The starting design is a 116-residue nanobody that sits against helices and a C-terminal stretch of bacterial leucyl/phenylalanyl-tRNA--protein transferase.

Target sequence: MAIYTLSKDIKYFPNPNLADETGIIAIGGDLSVERLINAYTTGIFPWYNENEPILWWSPAKRAILYPKDIHISKSMKKFLKKEIYRITYDTCFEKVISLCGATRKETWITKEIKEAYIKLFNLGIAHSVEVWDEENNLIGGLYGESLGKIFFGESMFSIKKNASKVAFINLAKNLEELNFDIIDCQVQNDYLESMGVIEINRLEYLNILENSLQKPSLIGKWNFK

Starting nanobody: QVQLQESGGGLVQPGGSLRLSCAASGDVSSISIMGWYRQSPGKQRELVATIIIILKPGHVYSVKGRFTISRENAKNAWYLQMNSLKPEDTGVYYCHAYLRSGRDSWGQGTQVTVSS

Folding the sequences together gives this model.
Amino acid sequence: MAIYTLSKDIKYFPNPNLADETGIIAIGGDLSVERLINAYTTGIFPWYNENEPILWWSPAKRAILYPKDIHISKSMKKFLKKEIYRITYDTCFEKVISLCGATRKETWITKEIKEAYIKLFNLGIAHSVEVWDEENNLIGGLYGESLGKIFFGESMFSIKKNASKVAFINLAKNLEELNFDIIDCQVQNDYLESMGVIEINRLEYLNILENSLQKPSLIGKWNFK
Amino acid sequence: QVQLQESGGGLVQPGGSLRLSCAASGDVSSISIMGWYRQSPGKQRELVATIIIILKPGHVYSVKGRFTISRENAKNAWYLQMNSLKPEDTGVYYCHAYLRSGRDSWGQGTQVTVSS
């Protein structure tokens, strides 16, 4: 029941199975690269609002996608055949994360979060998917991190119709081809469920994570098509 | 602080191999991530290979399949083995350490030229 207060010792997180029923495991600490890597590799992620202390989560139910199970509706298949959107990876990470915060008005994507994840991008650990219209405007995208054969999806945005779906579908297809185990979406919602995202319990998630982290990471600039 | 010094660069023919060394001194125990970066003419510095030391002991990640990063613990040295070299691999290769404190340390760089 007690929420653990993190010290300056960035190597330590409590056992994620000790999280309460809300999924909160700890409070405080920092967003240093080493602490973020230690968190993700132990099944923990930061999620907090501006002016709050950092909250660290390991939900009892974890939203995941097996890449092969991405759901593409009939109307979306027809839209994809038009090929009117162009997709790139890792060409403007900072703009993608900023638009995720601004377009969706997500208060948890603070200045401190952006700075921390830009560092992960510069180290080749974080990645972005960019969706462009025919006029070369950035109209959608998503960002996340990759360790082992897991992609930890953080947020996405869509300015034009279907742009975030196009990003998510393209990502899932590329990660399937590269034998990724899962896309970790953290917390379920109706949008994610409509795309084939399911919930699994924490123990099952942690077992997948442990096995996937034994596999080589795909670090560095991504250039998939 | 950590000081890094690269060596082993030079001229090599296409298809050849080269081994770069990075010697680290100072507070070596504070290194969280070691990497090799390169800067090709007219391009930005890019990551080539990395070892994330804070992940499970012995985890080594290679960004390019022809390149392998390795560590020699007794000498505080890291290596980049480069095989099947191509002209596009030409550039200045830098050793990089990301420290627990959040600071970076960079070597001075070593030139690699792949030319027939």

Numbering runs sequentially along each chain, without an antibody scheme. In the binder's CDR2, Ile52 rests on target Ile125 and Ile219, while framework Tyr61 lies along target Pro216, Ser217 and Ile219. In CDR3, Tyr98 meets target Val33, and Arg100 forms a salt bridge with target Glu34.

All structures and binding effects here are computed, not measured. Each design modifies the parent sequence, the best one so far.

## Lys56 to His

Q: What happens when binder Lys56 becomes His?

A: The predicted effect is positive, and His56 joins the parent sequence. Lysine only grazes target Gln214 and histidine finds no lasting partner, so the contacts don't explain the gain.

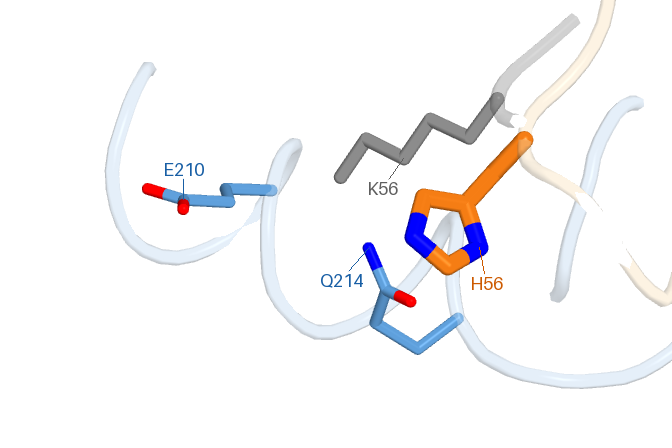
Lys56 to His near target Glu210 and Gln214, with the old side chain gray, the new orange and target residues blue. Here and below, any dashes link polar atoms that lie close in one sampled model; some don't hold up in repeat predictions, and the text doesn't count them.

## Positions 55, 57 and 98

Q: How do Leu55 to Val, Pro57 to Leu and Tyr98 to Phe fare together?

A: The design ranks far lower. In the parent sequence, Leu55 touches target Ile37, Pro57 has no steady partner, and Tyr98 contacts target Val33. The variant cannot be placed reliably, so its contacts are unknown.

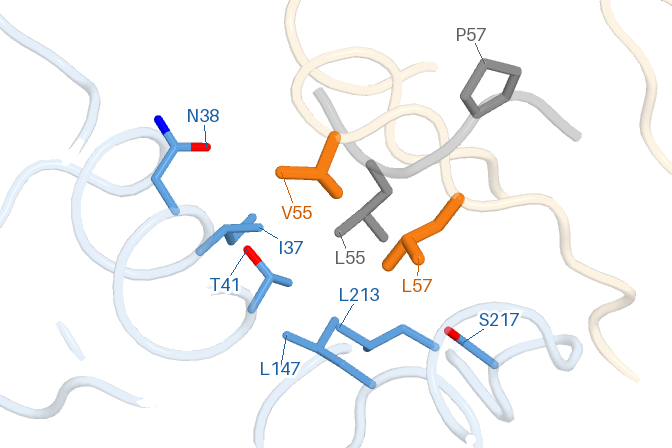
Leu55 to Val and Pro57 to Leu, with target Ile37, Thr41 and Ser217.

## Tyr98 to Phe

Q: What about Tyr98 to Phe alone?

A: It is predicted to impair binding severely, leaving no dependable pose. Tyrosine lies against target Val33 and hydrogen-bonds to its backbone. Phenylalanine lacks the hydroxyl, suggesting that this parent sequence relies on that bond.

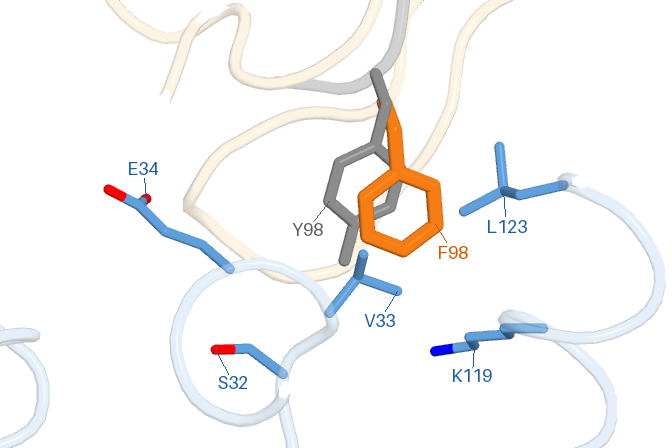
Tyr98 to Phe beside target Val33 and Leu123.

## Arg100 to Leu

Q: What does Arg100 to Leu do?

A: The predicted effect is strongly negative, and the binder's placement becomes uncertain. Arginine touches target Ile10 and pairs with target Glu34. That salt bridge, impossible for leucine, probably outweighs any repulsion from nearby target Lys11.

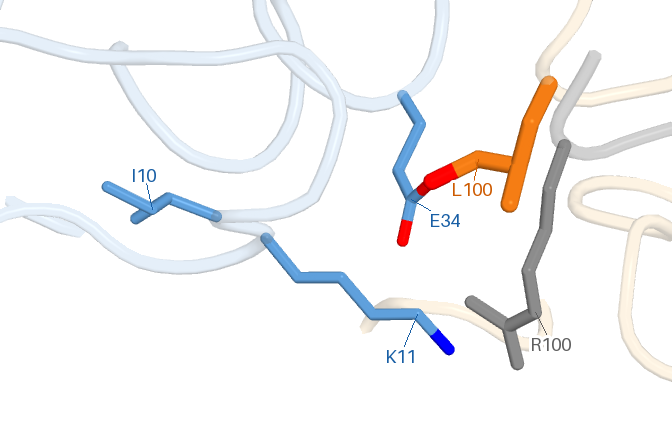
Arg100 to Leu among target Ile10, Lys11 and Glu34.

## Positions 54 and 98

Q: What if Ile54 to Gly accompanies Tyr98 to Phe?

A: This design ranks far higher, and both changes carry forward. Glycine gives up isoleucine's contacts with target Glu34 and Ile37. Phe98 loses the hydrogen bond but nestles against target Leu123 as well as Val33.

The binder shifts: its Leu47 and Val60 reach target Ile219, and its Ile52 reaches target Ile37. Meanwhile, binder Tyr37, Leu55 and Tyr61 let go of target Asn122, Ile37 and Ile219, respectively. Since Phe98 alone ranks far lower, Gly54 makes the difference here, perhaps by making room for the shift.

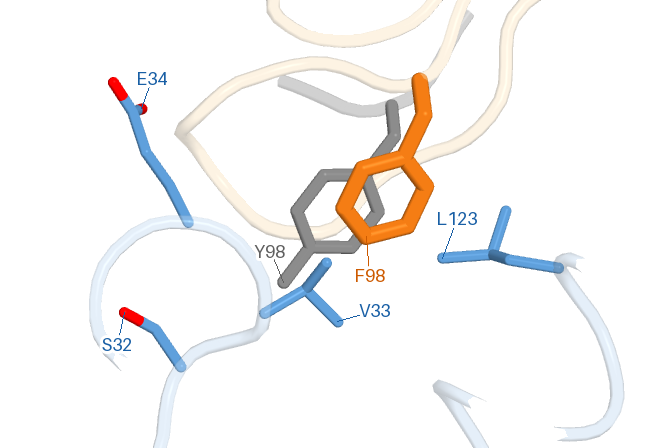
Tyr98 to Phe with target Val33, Glu34 and Leu123.

## Positions 55, 57 and 58

Q: What comes of Leu55 to Val, Pro57 to Leu and Gly58 to Asn?

A: The trio is predicted to be beneficial and enters the parent sequence. Val55 trades leucine's packing against target Thr41 for glancing contacts. Positions 57 and 58, previously skimming the surface, settle in: Leu57 rests on target Pro216 and forms a backbone hydrogen bond with target Ser217, while Asn58 presses against target Ser217 and Ile219.

Replacing proline, which has no backbone NH, may ease pairing with this target strand, though no change is isolated. Elsewhere, binder Ile33, Ile52 and His59 gain target Leu123, Ile219 and Pro216, respectively, while the contacts just acquired by binder Leu47, Ile52 and Val60 disappear.

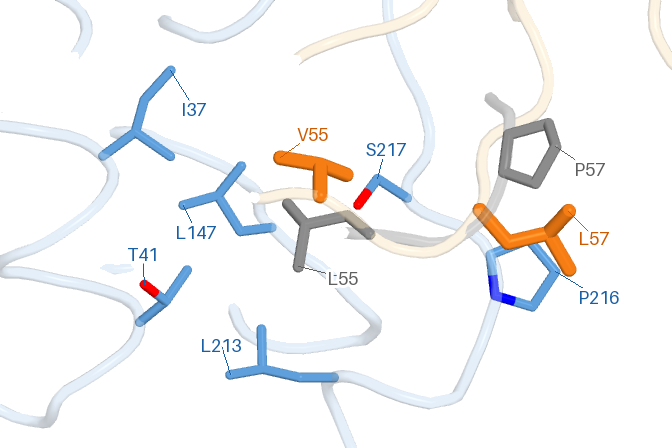
Leu55 to Val and Pro57 to Leu near target Thr41, Pro216 and Ser217.

## Ile52 to Met

Q: How does Ile52 to Met compare?

A: It is expected to hurt considerably, and no convincing complex emerges. Isoleucine fits against target Ile125 and Ile219. Methionine is also hydrophobic, so its longer, more flexible shape may be the problem.

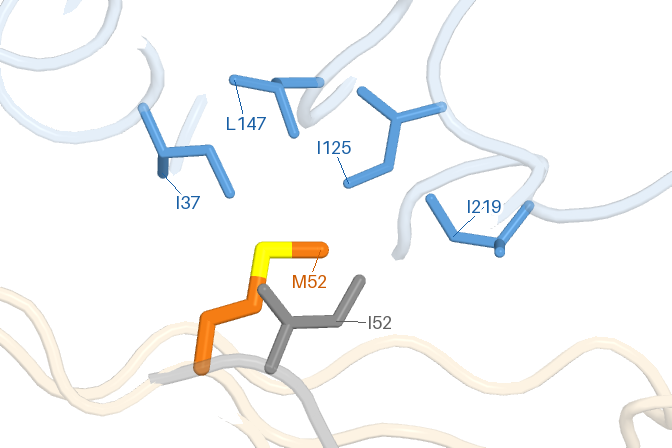
Ile52 to Met beside target Ile125 and Ile219.

## Positions 54 and 58

Q: What follows from Gly54 to Ile plus Asn58 to Leu?

A: The pair is predicted to be highly deleterious, with the pose unresolved. Gly54 brushes target Ile37 and Thr41, where bulk might crowd the helix. Leucine might also disturb the fit Asn58 has with target Ser217 and Ile219.

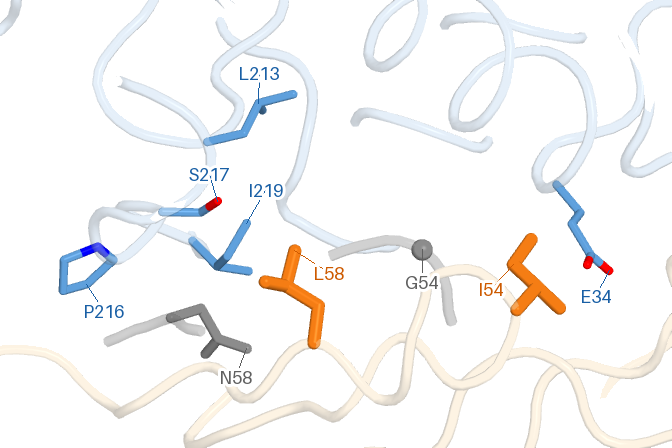
Gly54 to Ile and Asn58 to Leu, overlaid on the parent pose, with target Glu34, Ser217 and Ile219.

## Positions 58 and 100

Q: Where do Asn58 to Ser and Arg100 to Lys leave the design?

A: It ranks much lower. The smaller serine only skims target Ser217 and Ile219, where asparagine sits snugly. Lysine keeps the charge and touches target Glu34, but the salt bridge is gone. Either loss could matter.

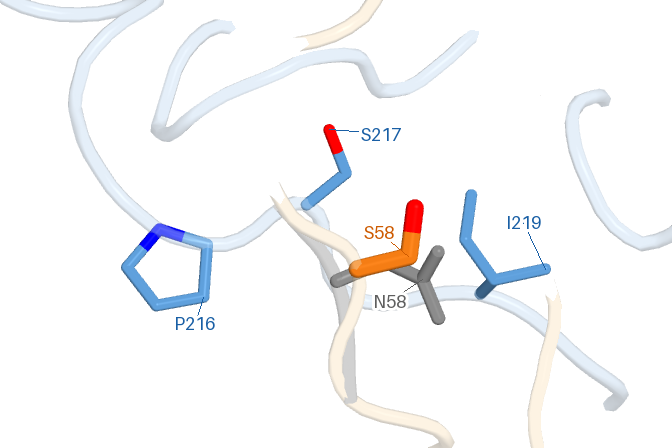
Asn58 to Ser beside target Pro216, Ser217 and Ile219.

## His59 to Leu

Q: What is the effect of His59 to Leu?

A: The predicted effect is sharply negative, with no trustworthy placement. His59 leans on target Pro216 and makes backbone hydrogen bonds with target Ser217 and Ile219. Leucine has the same backbone groups, so the histidine ring may help align them.

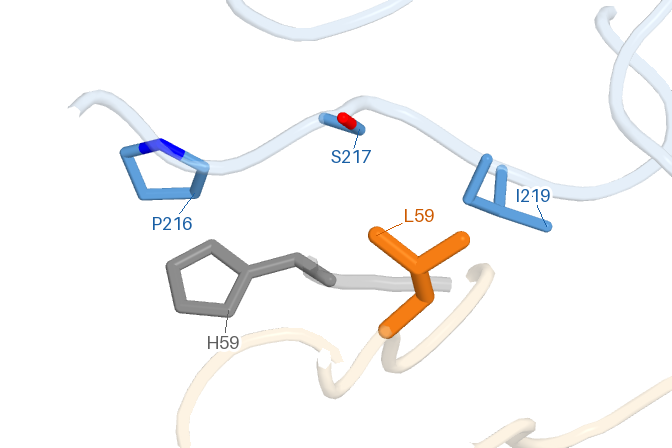
His59 to Leu, overlaid on the parent pose, with target Pro216, Ser217 and Ile219.

## Ile33 to Phe

Q: How does Ile33 to Phe, in the binder's CDR1, turn out?

A: It is predicted to impair binding greatly. Isoleucine contacts target Leu123, and an aromatic ring may be too large there, though the modelled complex is too uncertain to tell.

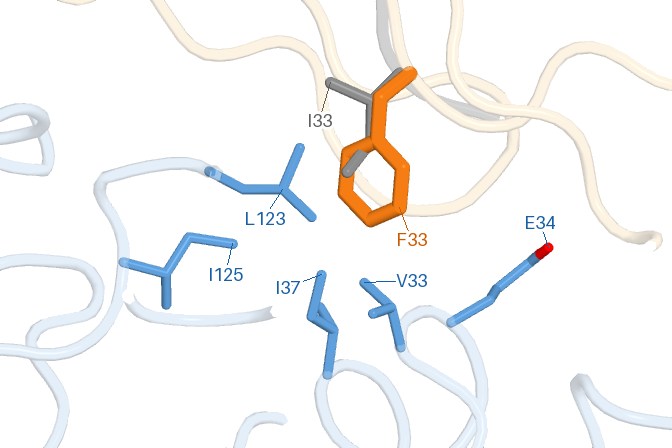
Ile33 to Phe, overlaid on the parent pose, with target Val33, Leu123 and Ile125.

## Positions 52, 56 and 100

Q: What about Ile52 to Asn, His56 to Leu and Arg100 to Gln?

A: Together they are expected to hurt badly, and the binder finds no clear position. Asparagine puts a polar group where Ile52 meets target Ile125 and Ile219, His56's contact with target Gln214 is at risk, and neutral glutamine cannot salt-bridge with target Glu34. Their effects cannot be separated.

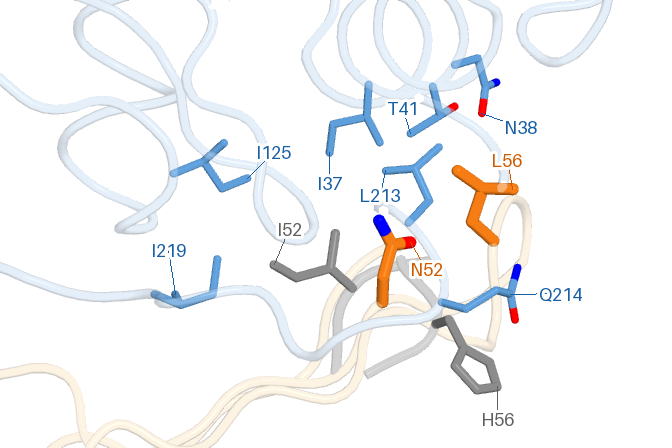
Ile52 to Asn and His56 to Leu, overlaid on the parent pose, with target Ile125, Gln214 and Ile219.

## Positions 33, 57 and 98

Q: How do Ile33 to Val, Leu57 to Pro and Phe98 to Leu combine?

A: The result ranks far below the parent sequence and lacks a reliable pose. Smaller side chains at binder positions 33 and 98 may cover the target's Val33 and Leu123 patch less well, while proline may disrupt backbone pairing with target Ser217.

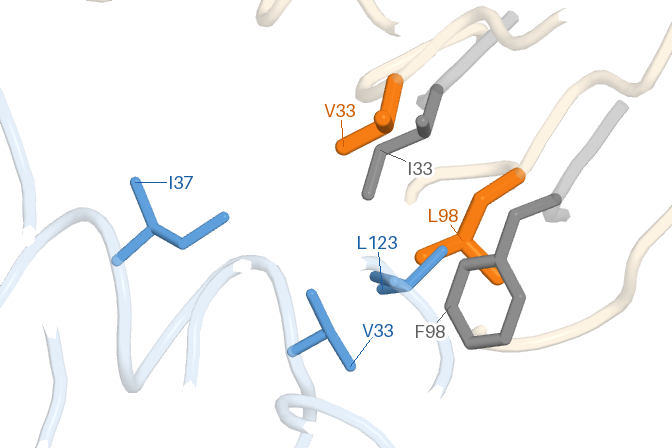
Phe98 to Leu and Ile33 to Val near target Val33, Ile37 and Leu123.

## Phe98 to Ser

Q: What happens with Phe98 to Ser?

A: This change is predicted to be strongly deleterious, leaving the pose in doubt. Small, polar serine probably cannot replace the ring's hydrophobic contact with target Val33 and Leu123.

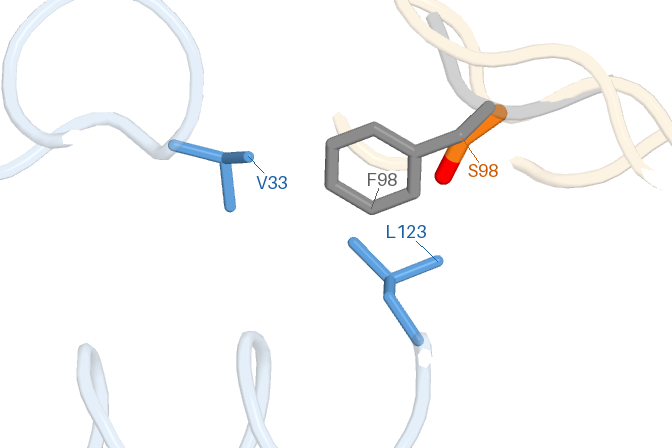
Phe98 to Ser beside target Val33 and Leu123.

## Positions 33, 52 and 57

Q: What do Ile33 to Leu, Ile52 to Val and Leu57 to Val yield?

A: The design ranks much lower, without a well-defined complex. In the parent sequence, Ile33 meets target Leu123, Ile52 meets target Ile125 and Ile219, and Leu57 meets target Pro216. All three stay hydrophobic, suggesting that shape matters at one or more of them.

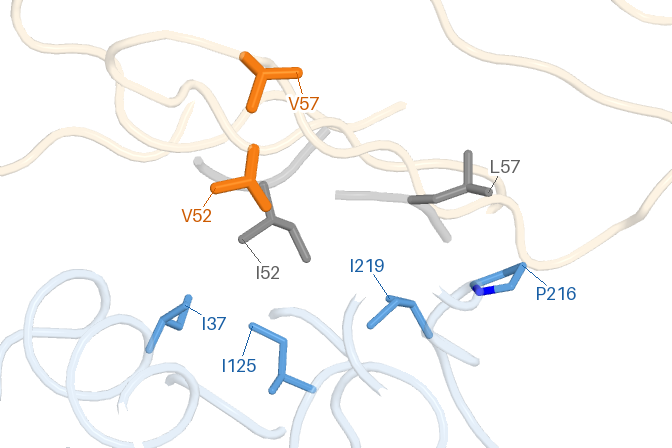
Ile52 to Val and Leu57 to Val, overlaid on the parent pose, with target Ile125, Pro216 and Ile219.

## What the predictions favor

The best design comes from the changes at positions 55, 57 and 58. It carries Gly54, Val55, His56, Leu57, Asn58 and Phe98, ranks far above the start, and has a confidently predicted interface.

Final sequence: QVQLQESGGGLVQPGGSLRLSCAASGDVSSISIMGWYRQSPGKQRELVATIIIGVHLNHVYSVKGRFTISRENAKNAWYLQMNSLKPEDTGVYYCHAFLRSGRDSWGQGTQVTVSS

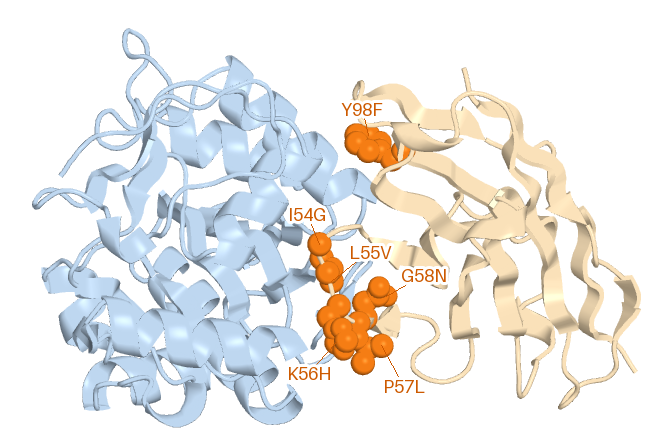
The final complex, with the target pale blue, the binder pale orange and side chains that differ from the start as orange spheres.

The predictions favor a binder that pairs its backbone with the target's Ser217 to Ile219 strand. Binder Leu57, His59 and Tyr61 supply those hydrogen bonds, and Asn58 adds side-chain packing. Tyr61 also lies against target Leu218, Trp222, Asn223 and Phe224, while binder His56 touches target Gln214.

Nearby, they favor closely fitted hydrophobic side chains: isoleucine at binder position 33 for target Leu123, isoleucine at 52 for target Ile125 and Ile219, and phenylalanine at 98 for target Val33 and Leu123, provided glycine occupies binder position 54. Target Glu34 is best served by arginine at 100.

They disfavor replacing that arginine, reshaping the binder's Ile52, enlarging its Ile33, removing the rings at 59 or 98, and combining Phe98 with Ile54.